# Fitting a nanobody to a bacterial virulence factor domain

The starting design is a nanobody of 118 residues that sits across the helices and strands of a virulence factor domain-containing protein from Pseudomonadota. All structures and binding outcomes here are computed, and none has been checked by experiment.

The target sequence, which may be one domain of the full protein: MGKLIKVFWRDIPSHIIFKTKSGRFKKQMSPRFAEAIDRAAMRAGKGSSDAYMADWRRDIKNIKVDDPESIVDREIEILETLFSDDILEKTVKAKGLKDK

The starting nanobody: EVQLQASGGGLVQPGGSLRLSCAASGIEDDIYSMSWYRQAPGKQREVVATILSMDHTSYQDSVEGRFTISRDMAKNTVYLQMNSLKPEDTAVYFCNALVTGDGLESYWGQGTQVTVSS

Computed backbone of the complex, before any changes:
């Protein structure tokens, strides 16, 4: 049993962690996501630490898996596919908010 | 244990320059942003400059063009080059790091005094 943690700035994913009592495995999204988060934060006027911190969020699920690295890699791939370069650029221009 | 060590403050005449340094140690996750804040006596602490994870920077309007934030990734150190200093820049300057692991943590250094006076 462990926690699958997806970390976002607003709606832009940053990294995924699988955490258990015995350890954790963390993987970053590809670098275009970190760049997108910076650009979205600048567009939103949230370049300061206080404002920037307020918009970080986590999506947490408790799950049981045999291979934590495998589940993290798959979840990364899903998000990489969902955020094409065009979709990510639109999200940046909307200040980090995906279209409803 | 996470520690931020700020240094480089001092007394300087108007129009002078100072370079502040903030060295971070004990951080096991990625530093996502580093910022300089300042607090003058009787005022609220305010952000001065921020550098984000991909080196994008932002500045308070009153210091833009005069101050430059930069970092040295190899030393986990952030700098604030302060030029054309004015008496209104007099404050205690604090550095801050936002670390994004499995939680969100903000760490503060002790302040360094900057005094701009003739």
């Amino acid at each position: 049993m462990g926690k699958l943690i997806k970390v976002f700035w607003r709606d832009i994913p940053s990294h995924i962690i699988f955490k258990t009592k015995s350890g954790r495995f963390k993987k970053q999204m590809s670098p275009r996501f970190a760049e997108a988060i910076d650009r979205a934060a600048m567009r939103a006027g949230k370049g300061s630490s206080d404002a920037y911190m307020a918009d970080w969020r986590r999506d947490i699920k408790n799950i049981k898996v045999d291979d934590p690295e495998s589940i993290v890699d798959r979840e990364i791939e899903i998000l990489e596919t969902l955020f094409s370069d065009d979709i990510l650029e639109k999200t940046v221009k909307a200040k980090g908010l995906k279209d409803k | 244990e996470v520690q931020l060590q700020a240094s480089g403050g001092g007394l300087v005449q108007p129009g002078g320059s100072l370079r502040l340094s903030c060295a971070a140690s004990g951080i096991e996750d990625d530093i996502y942003s580093m910022s300089w804040y300042r607090q003058a006596p009787g005022k609220q602490r305010e952000v001065v400059a921020t550098i984000l994870s991909m080196d994008h920077t932002s500045y308070q309007d009153s210091v833009e063009g005069r101050f430059t934030i930069s970092r040295d990734m190899a030393k986990n150190t952030v700098y604030l080059q302060m030029n054309s200093l004015k008496p209104e820049d007099t404050a205690v300057y604090f550095c801050n790091a936002l670390v994004t692991g499995d939680g969100l943590e903000s760490y503060w250094g002790q302040g360094t005094q900057v005094t701009v006076s003739s």

Residues are numbered sequentially along each chain, not by an antibody scheme.

In the binder's CDR1, D29 and D30 form salt bridges with a basic patch made by target R24 and K26, while binder Y32 rests against target I37, Y52 and W56. CDR2 covers the target helix carrying E35, D38 and M42. CDR3 reaches from target M53 and W56 across the strands to H15, I17 and K19. The framework also takes part, with binder Y37 and V47 meeting the target stretch from S48 to D50.

Each trial makes a mutation in the running best, which at first is this starting design.

## CDR2 and the surface around target S49

Trial 1, M54R in CDR2, comes out behind in the prediction. The methionine lies against target A34, E35 and D38, with a backbone hydrogen bond to D38, and arginine keeps all of this. A positive charge might seem to suit such an acidic spot, but no salt bridge appears. The contacts do not explain the setback.

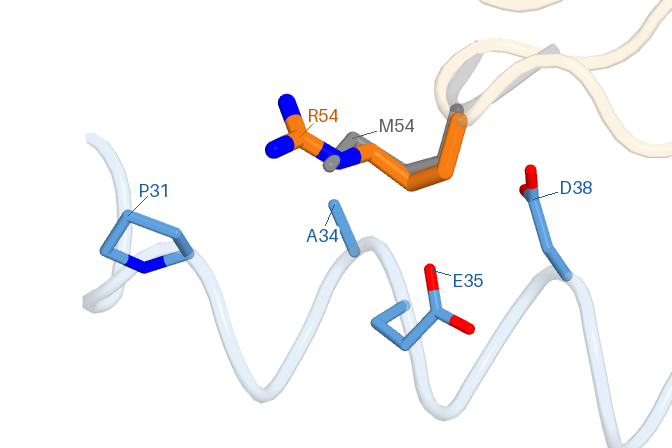
M54R beside target A34, E35 and D38, with the old side chain in gray, the new one in orange and target residues in blue. Dashes in these pictures mark polar contacts in a single prediction; the discussion ignores those that don't recur across predictions.

In trial 2, T50I is computed to be neutral. This CDR2 threonine only grazes target S48 and S49, and isoleucine finds no lasting contact there. Binder V47 also loses touch with target S48. These small polar residues probably offer little to a more hydrophobic side chain.

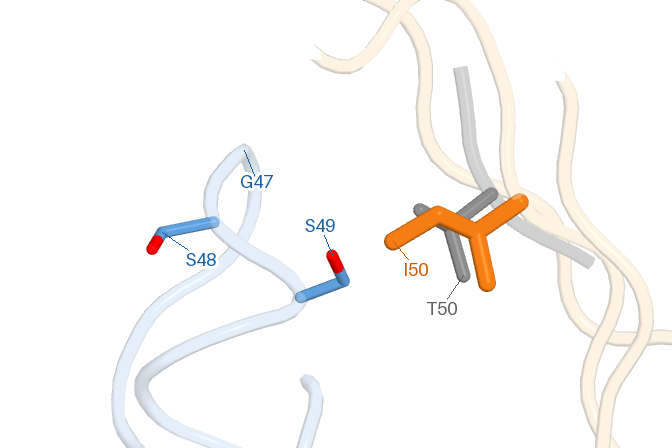
T50I near target G47, S48 and S49.

S35T, in trial 3, comes out level with the running best in the prediction. The CDR1 serine hydrogen bonds to target S49, whereas threonine hardly reaches it despite also having a hydroxyl. Elsewhere, binder S53 gains a backbone hydrogen bond to target D38, which may offset the loss.

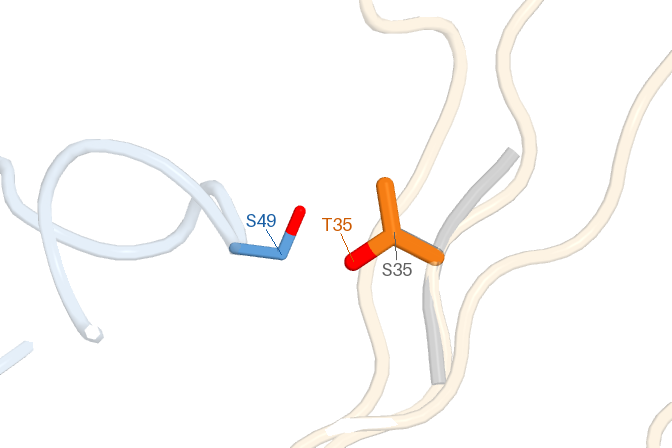
S35T next to target S49.

## Around target Y52 and M53

Trial 4 makes L98W in CDR3, and predicted binding is about the same. Leucine packs against target M53. Tryptophan does so too and adds a hydrogen bond to target S49. Meanwhile, binder Y32 trades its packing against target I37 and Y52 for a hydrogen bond to target S14, and binder V47 leaves target S48. The large ring rearranges the contacts without a net gain.

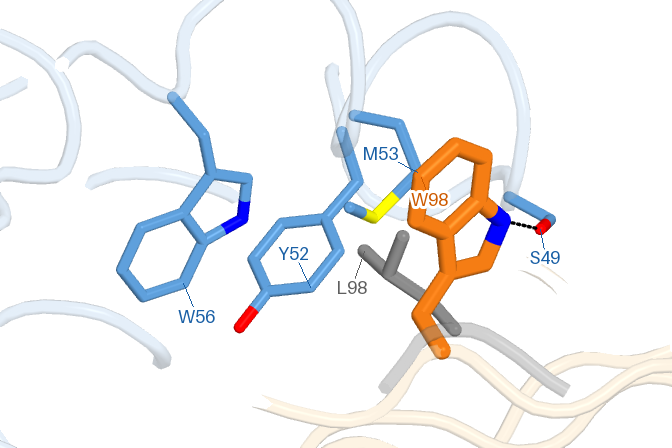
L98W among target S49, Y52, M53 and W56.

In trial 5, the CDR1 mutation S33D is predicted to diminish binding. Serine only brushes target Y52, while aspartate packs against it, and binder S58 gains packing with target G47. More contact evidently is not enough. A likely cost is that the carboxylate is partly shielded from water without a positive partner to compensate.

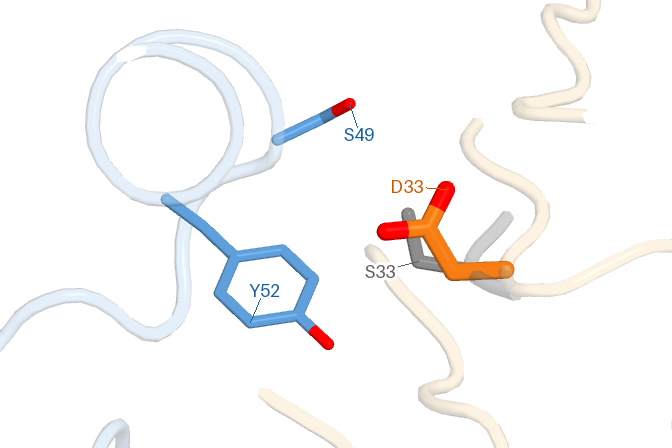
S33D beside target S49 and Y52.

Trial 6 tries S33Q at the same position and is computed to be neutral. In place of serine's faint contact with target Y52, glutamine settles against target S49. Binder L104 picks up target M53, while binder T100 loses its backbone hydrogen bond to target K26. Since this longer, uncharged side chain is tolerated, aspartate's difficulty probably comes from charge more than size.

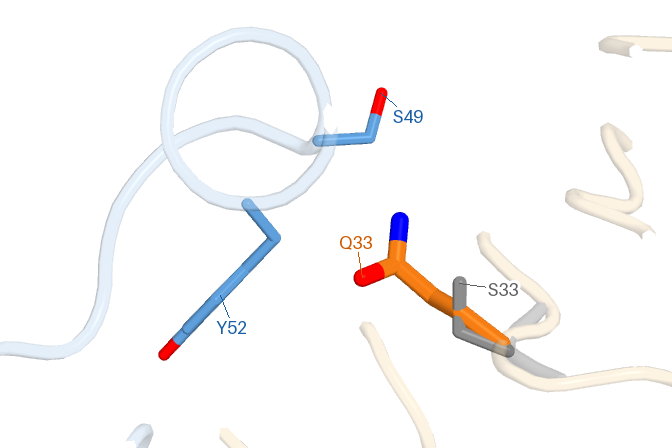
S33Q with target S49 and Y52.

## Along the target helices

S53M, the CDR2 mutation of trial 7, leaves the prediction essentially unchanged. Serine hydrogen bonds to target D38. Methionine has no hydroxyl to offer and only skims target A34 and D38. Binder H56 also loses its hydrogen bond to target E35, and binder S58 its packing against target M42. The contacts leave it unclear why these losses cost so little.

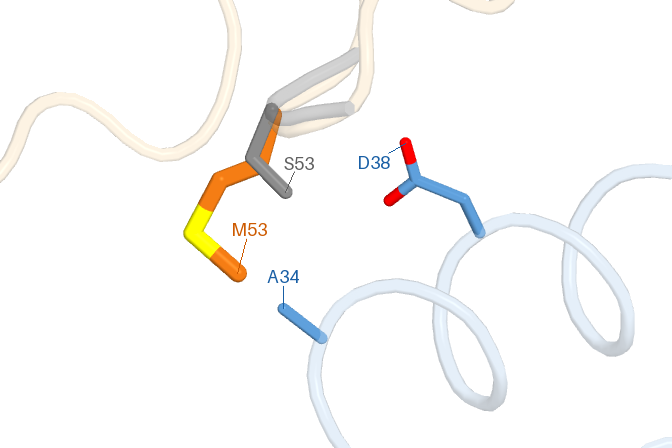
S53M near target A34 and D38.

Trial 8, S106Y in CDR3, is predicted neither to boost nor to diminish binding. Serine scarcely meets target M53, whereas tyrosine lies against it and hydrogen bonds to its backbone. Such contacts look useful, but they may only repay the cost of fixing a large side chain in place and displacing water.

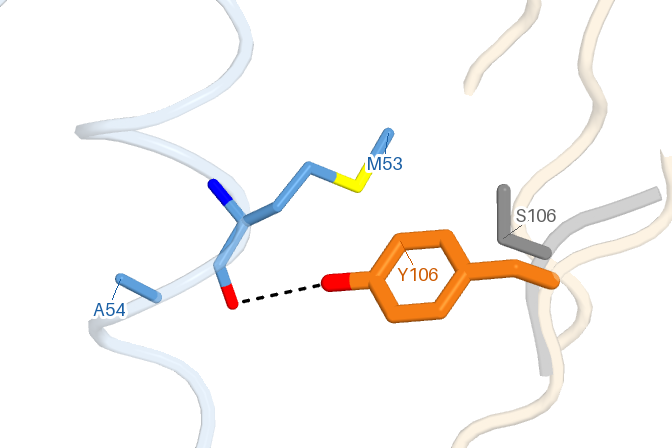
S106Y beside target M53 and A54.

## The basic strands and the CDR3 loop

In trial 9, D29Y comes out about even in the prediction. The CDR1 aspartate forms salt bridges with target R24 and K26, and tyrosine replaces them with packing against R24. Packing is also lost between binder Y32 and target Y52, binder V47 and target S48, and binder S58 and target M42. Aromatic rings can lie favorably against arginine, which may make up the difference in this design.

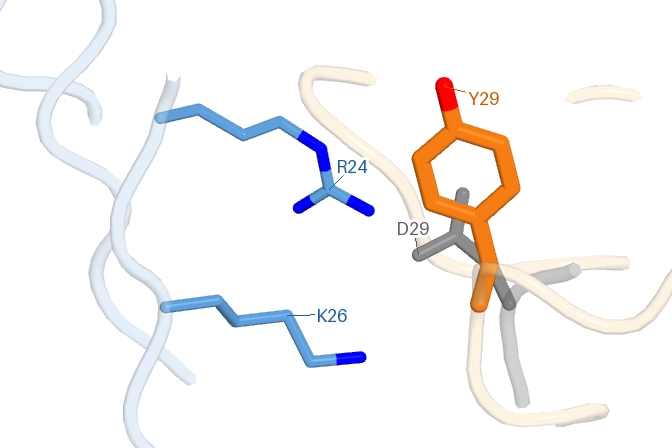
D29Y facing target R24 and K26.

G101K, in trial 10, is computed to be unfavorable. The CDR3 glycine makes a backbone hydrogen bond to target H15. Lysine loses it and has only a glancing contact with target I17. It also brings positive charge toward strands that carry target K19, R24 and K26, so repulsion is a plausible cause.

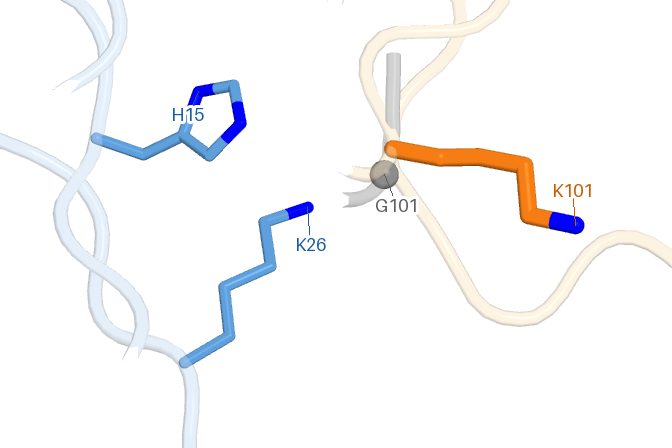
G101K near target H15 and K26.

Trial 11 introduces E105M, with no real effect on predicted binding. Neither glutamate nor methionine holds a contact with the target from this CDR3 position. Nearby, binder L104 gains packing against target M53 and binder T100 loses its backbone hydrogen bond to target K26. With no partner across the interface, the side chain's chemistry seems to matter little.

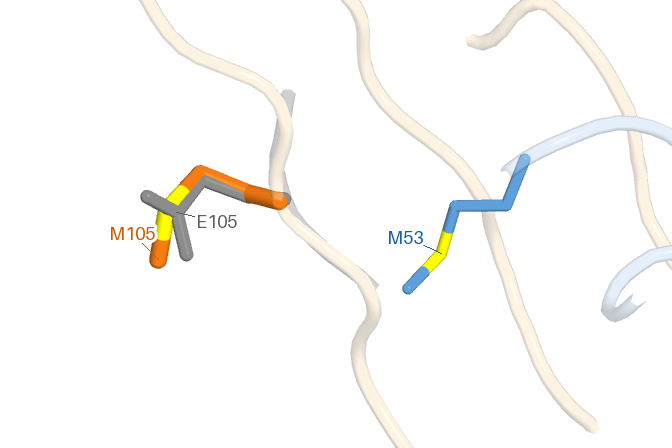
E105M shown with target M53.

## Around target M42

In trial 12, S58K comes out behind in the prediction. The CDR2 serine nestles against target M42 and hydrogen bonds to the backbone of target G47. With lysine, the complex cannot be modelled with confidence, so its new contacts are unknown. A long, charged side chain may simply be a poor fit so close to the target's backbone.

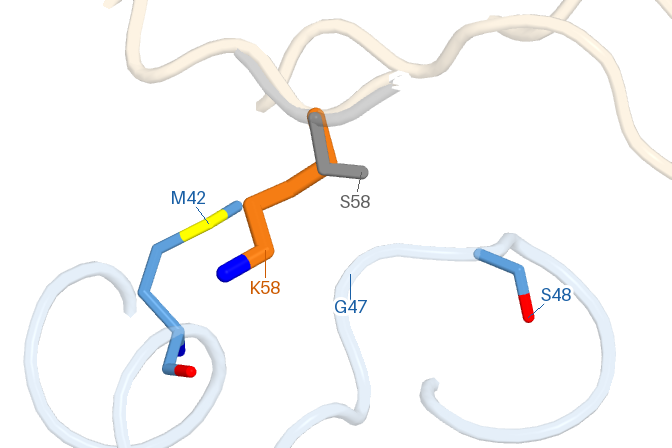
S58K laid onto the earlier design's pose, with target M42, G47 and S48.

H56E, in trial 13, is predicted to diminish binding. Histidine hydrogen bonds to target E35 and D38 and packs against target D38 and M42. The glutamate variant has no reliable placement on the target, so any explanation rests on the old contacts. It replaces a hydrogen bond donor with a negative charge beside acidic residues, which would be expected to repel it.

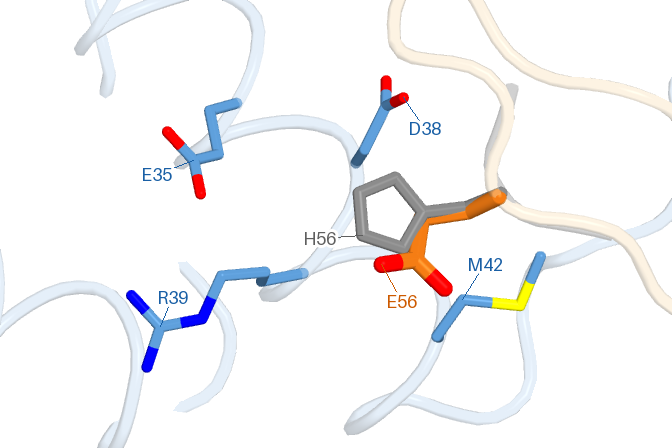
H56E with target E35, D38, R39 and M42.

Trial 14 makes T57V, which is computed to be neutral. Threonine and valine have similar shapes, and each makes only marginal contact with target M42. The hydroxyl at this CDR2 position appears to do little for the interface.

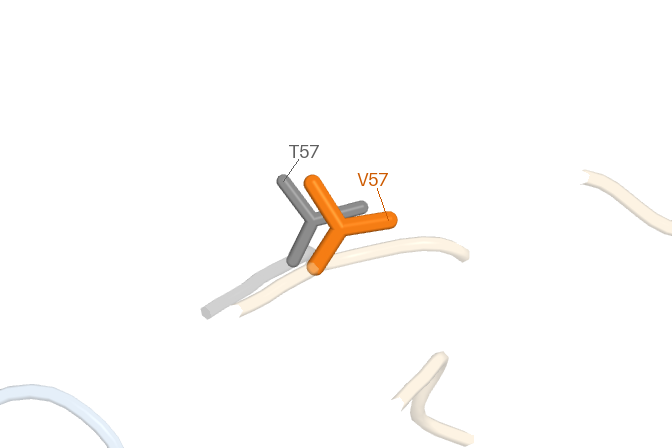
T57V, with no target residue close enough to be drawn.

## CDR3, from target R24 to W56

G101F, in trial 15, comes out level in the prediction. Glycine's backbone hydrogen bond to target H15 disappears, and phenylalanine leans on target R24. Binder Y32 leaves target I37 and Y52, hydrogen bonds to target S14 and H15, and packs against H15. Binder H56 loses its hydrogen bond to target E35.

Both lysine and phenylalanine give up glycine's hydrogen bond, yet only lysine falls behind. The position can evidently take some bulk, and an uncharged ring probably suits the basic surface better than another positive charge. The starting design is still the running best.

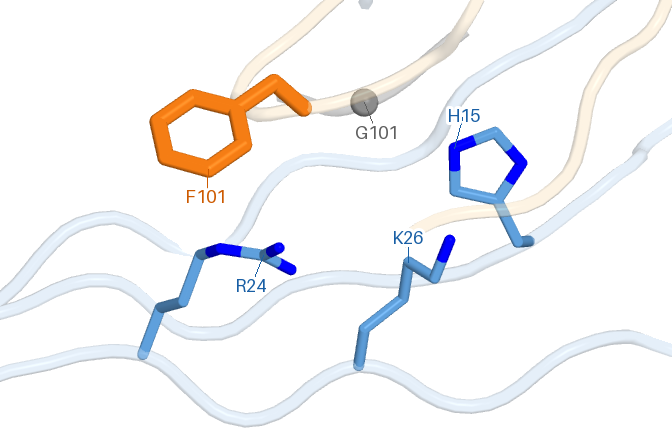
G101F among target H15, R24 and K26.

Trial 16, L98F, comes out far ahead in the prediction and becomes the running best. Where leucine packs only against target M53, phenylalanine reaches both M53 and W56. Binder Y32 exchanges its packing against target I37 and Y52 for hydrogen bonds to target S14 and Q28 and a backbone hydrogen bond to target Y52. Binder V47 loses its contact with target S48.

A flat, nonpolar ring is a natural partner for methionine and tryptophan. Aromatic character alone cannot be the explanation, however, because L98W is neutral. That variant neither reaches target W56 from position 98 nor gains the bond between binder Y32 and target Q28. Phenylalanine's particular shape seems to matter, perhaps both for its own packing and for the arrangement it allows in CDR1.

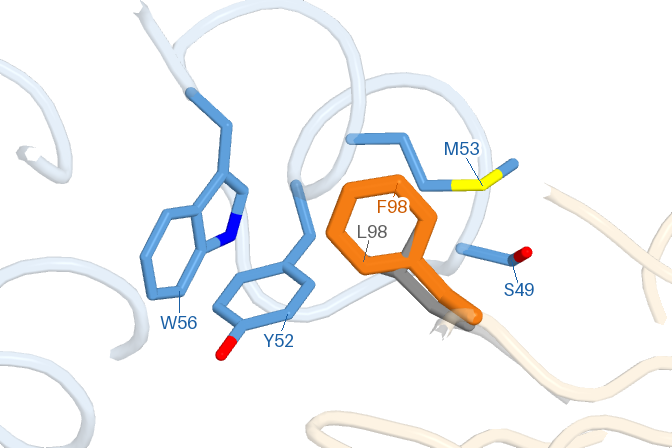
L98F among target S49, Y52, M53 and W56.

## The helix face at target E35 and D38

In trial 17, H56Y is predicted to boost binding, and it joins L98F in the running best. In the L98F design, histidine hydrogen bonds to target D38 and packs against D38 and M42. Tyrosine instead hydrogen bonds to target E35 and lies along target E35, D38, R39 and M42. Binder S53 gains a backbone hydrogen bond to target D38. Binder F98 gains packing against target Y52, while binder Y32 loses its backbone bond to that residue.

The larger ring probably helps by covering successive turns of the helix while its hydroxyl still serves as a donor to an acidic side chain. This also fits the result for glutamate, which offers neither a ring nor a donor.

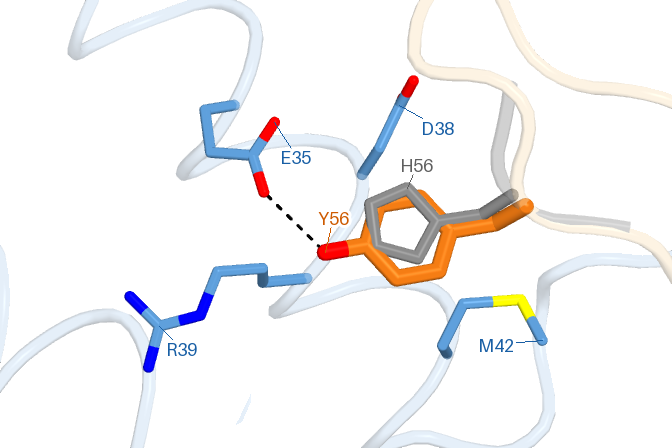
H56Y against target E35, D38, R39 and M42.

## The aromatic patch and the basic patch

Trial 18 makes F98W, which is computed to be strongly unfavorable, so phenylalanine stays. F98 contacts target Y52, M53 and W56, and tryptophan keeps only M53. Binder Y32 loses its hydrogen bonds to target S14 and Q28 and returns to target I37, and binder S33 no longer packs against target Y52. A restored backbone hydrogen bond from binder T100 to target K26 does not compensate. The result agrees with trial 4: tryptophan does about as well as leucine here, so it would be expected to forfeit phenylalanine's advantage.

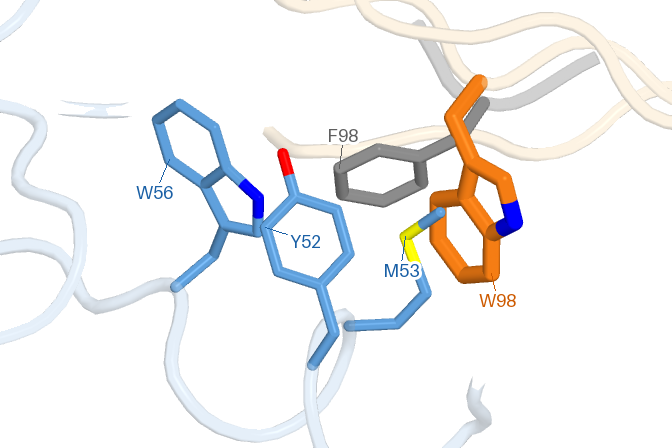
F98W with target S49, Y52, M53 and W56.

Trial 19 repeats D29Y on the current running best, where it comes out behind in the prediction and is not kept. Tyrosine packs against target R24 and hydrogen bonds to it, but aspartate's salt bridges to target R24 and K26 are gone. Binder E28 gains a salt bridge with target R24 as binder D102 loses its own. Hydrogen bonds also vanish between binder Y32 and target Q28, and between binder T50 and the backbone of target S49.

The same mutation is neutral in trial 9. The contacts lost elsewhere this time are absent from the starting design, which suggests that the improved interface has more to lose.

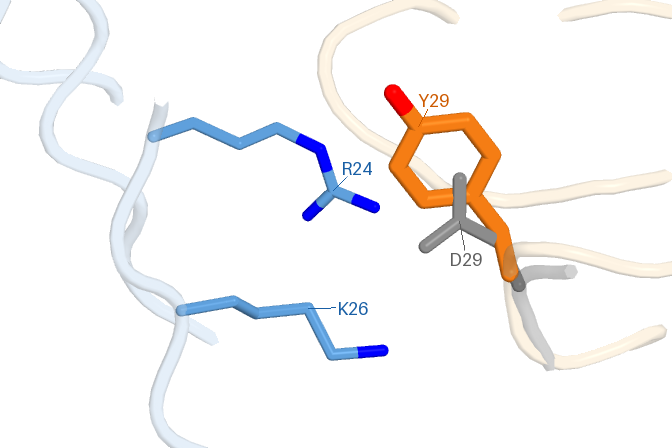
D29Y beside target R24 and K26.

## What the target wants from a binder

The best design overall carries L98F and H56Y. It comes out far ahead of the start in the prediction, and its interface is modelled with confidence.

Its sequence: EVQLQASGGGLVQPGGSLRLSCAASGIEDDIYSMSWYRQAPGKQREVVATILSMDYTSYQDSVEGRFTISRDMAKNTVYLQMNSLKPEDTAVYFCNAFVTGDGLESYWGQGTQVTVSS

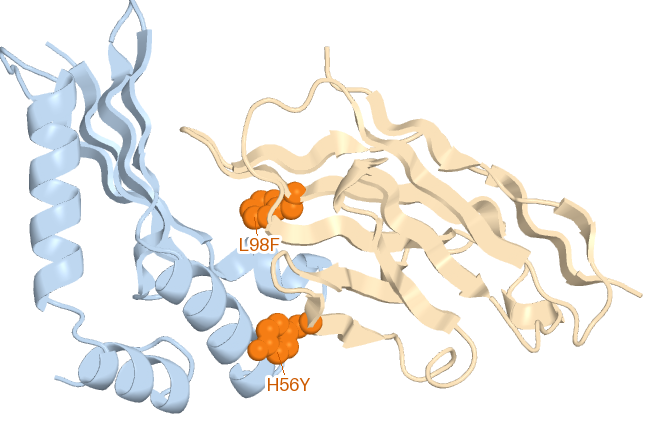
The whole final complex, with the target in pale blue, the binder in pale orange and the side chains of L98F and H56Y as orange spheres.

Above all, the predictions favor phenylalanine at binder position 98, against target Y52, M53 and W56. Both the smaller leucine and the larger tryptophan do much less well. At binder position 56 they favor tyrosine, which spans the target helix from E35 to M42 and supplies a hydrogen bond donor.

Around these rings, the favored design keeps binder D29, D30 and D102 as acidic partners for the target's basic strands, and binder Y32 as a link to target S14, Q28 and W56. It retains methionine at binder position 54 against the helix, and a small serine at 58 beside target G47.

The predictions argue against placing new negative charge at binder positions 33 and 56, or long positive side chains at 54, 58 and 101. The substitutions tried at binder positions 35, 50, 53, 57, 105 and 106 make little difference in the starting design, although D29Y shows that tolerance can change as the interface does. The modelled gains come from aromatic rings of a suitable shape at positions already in contact with the target, with the surrounding salt bridges left in place.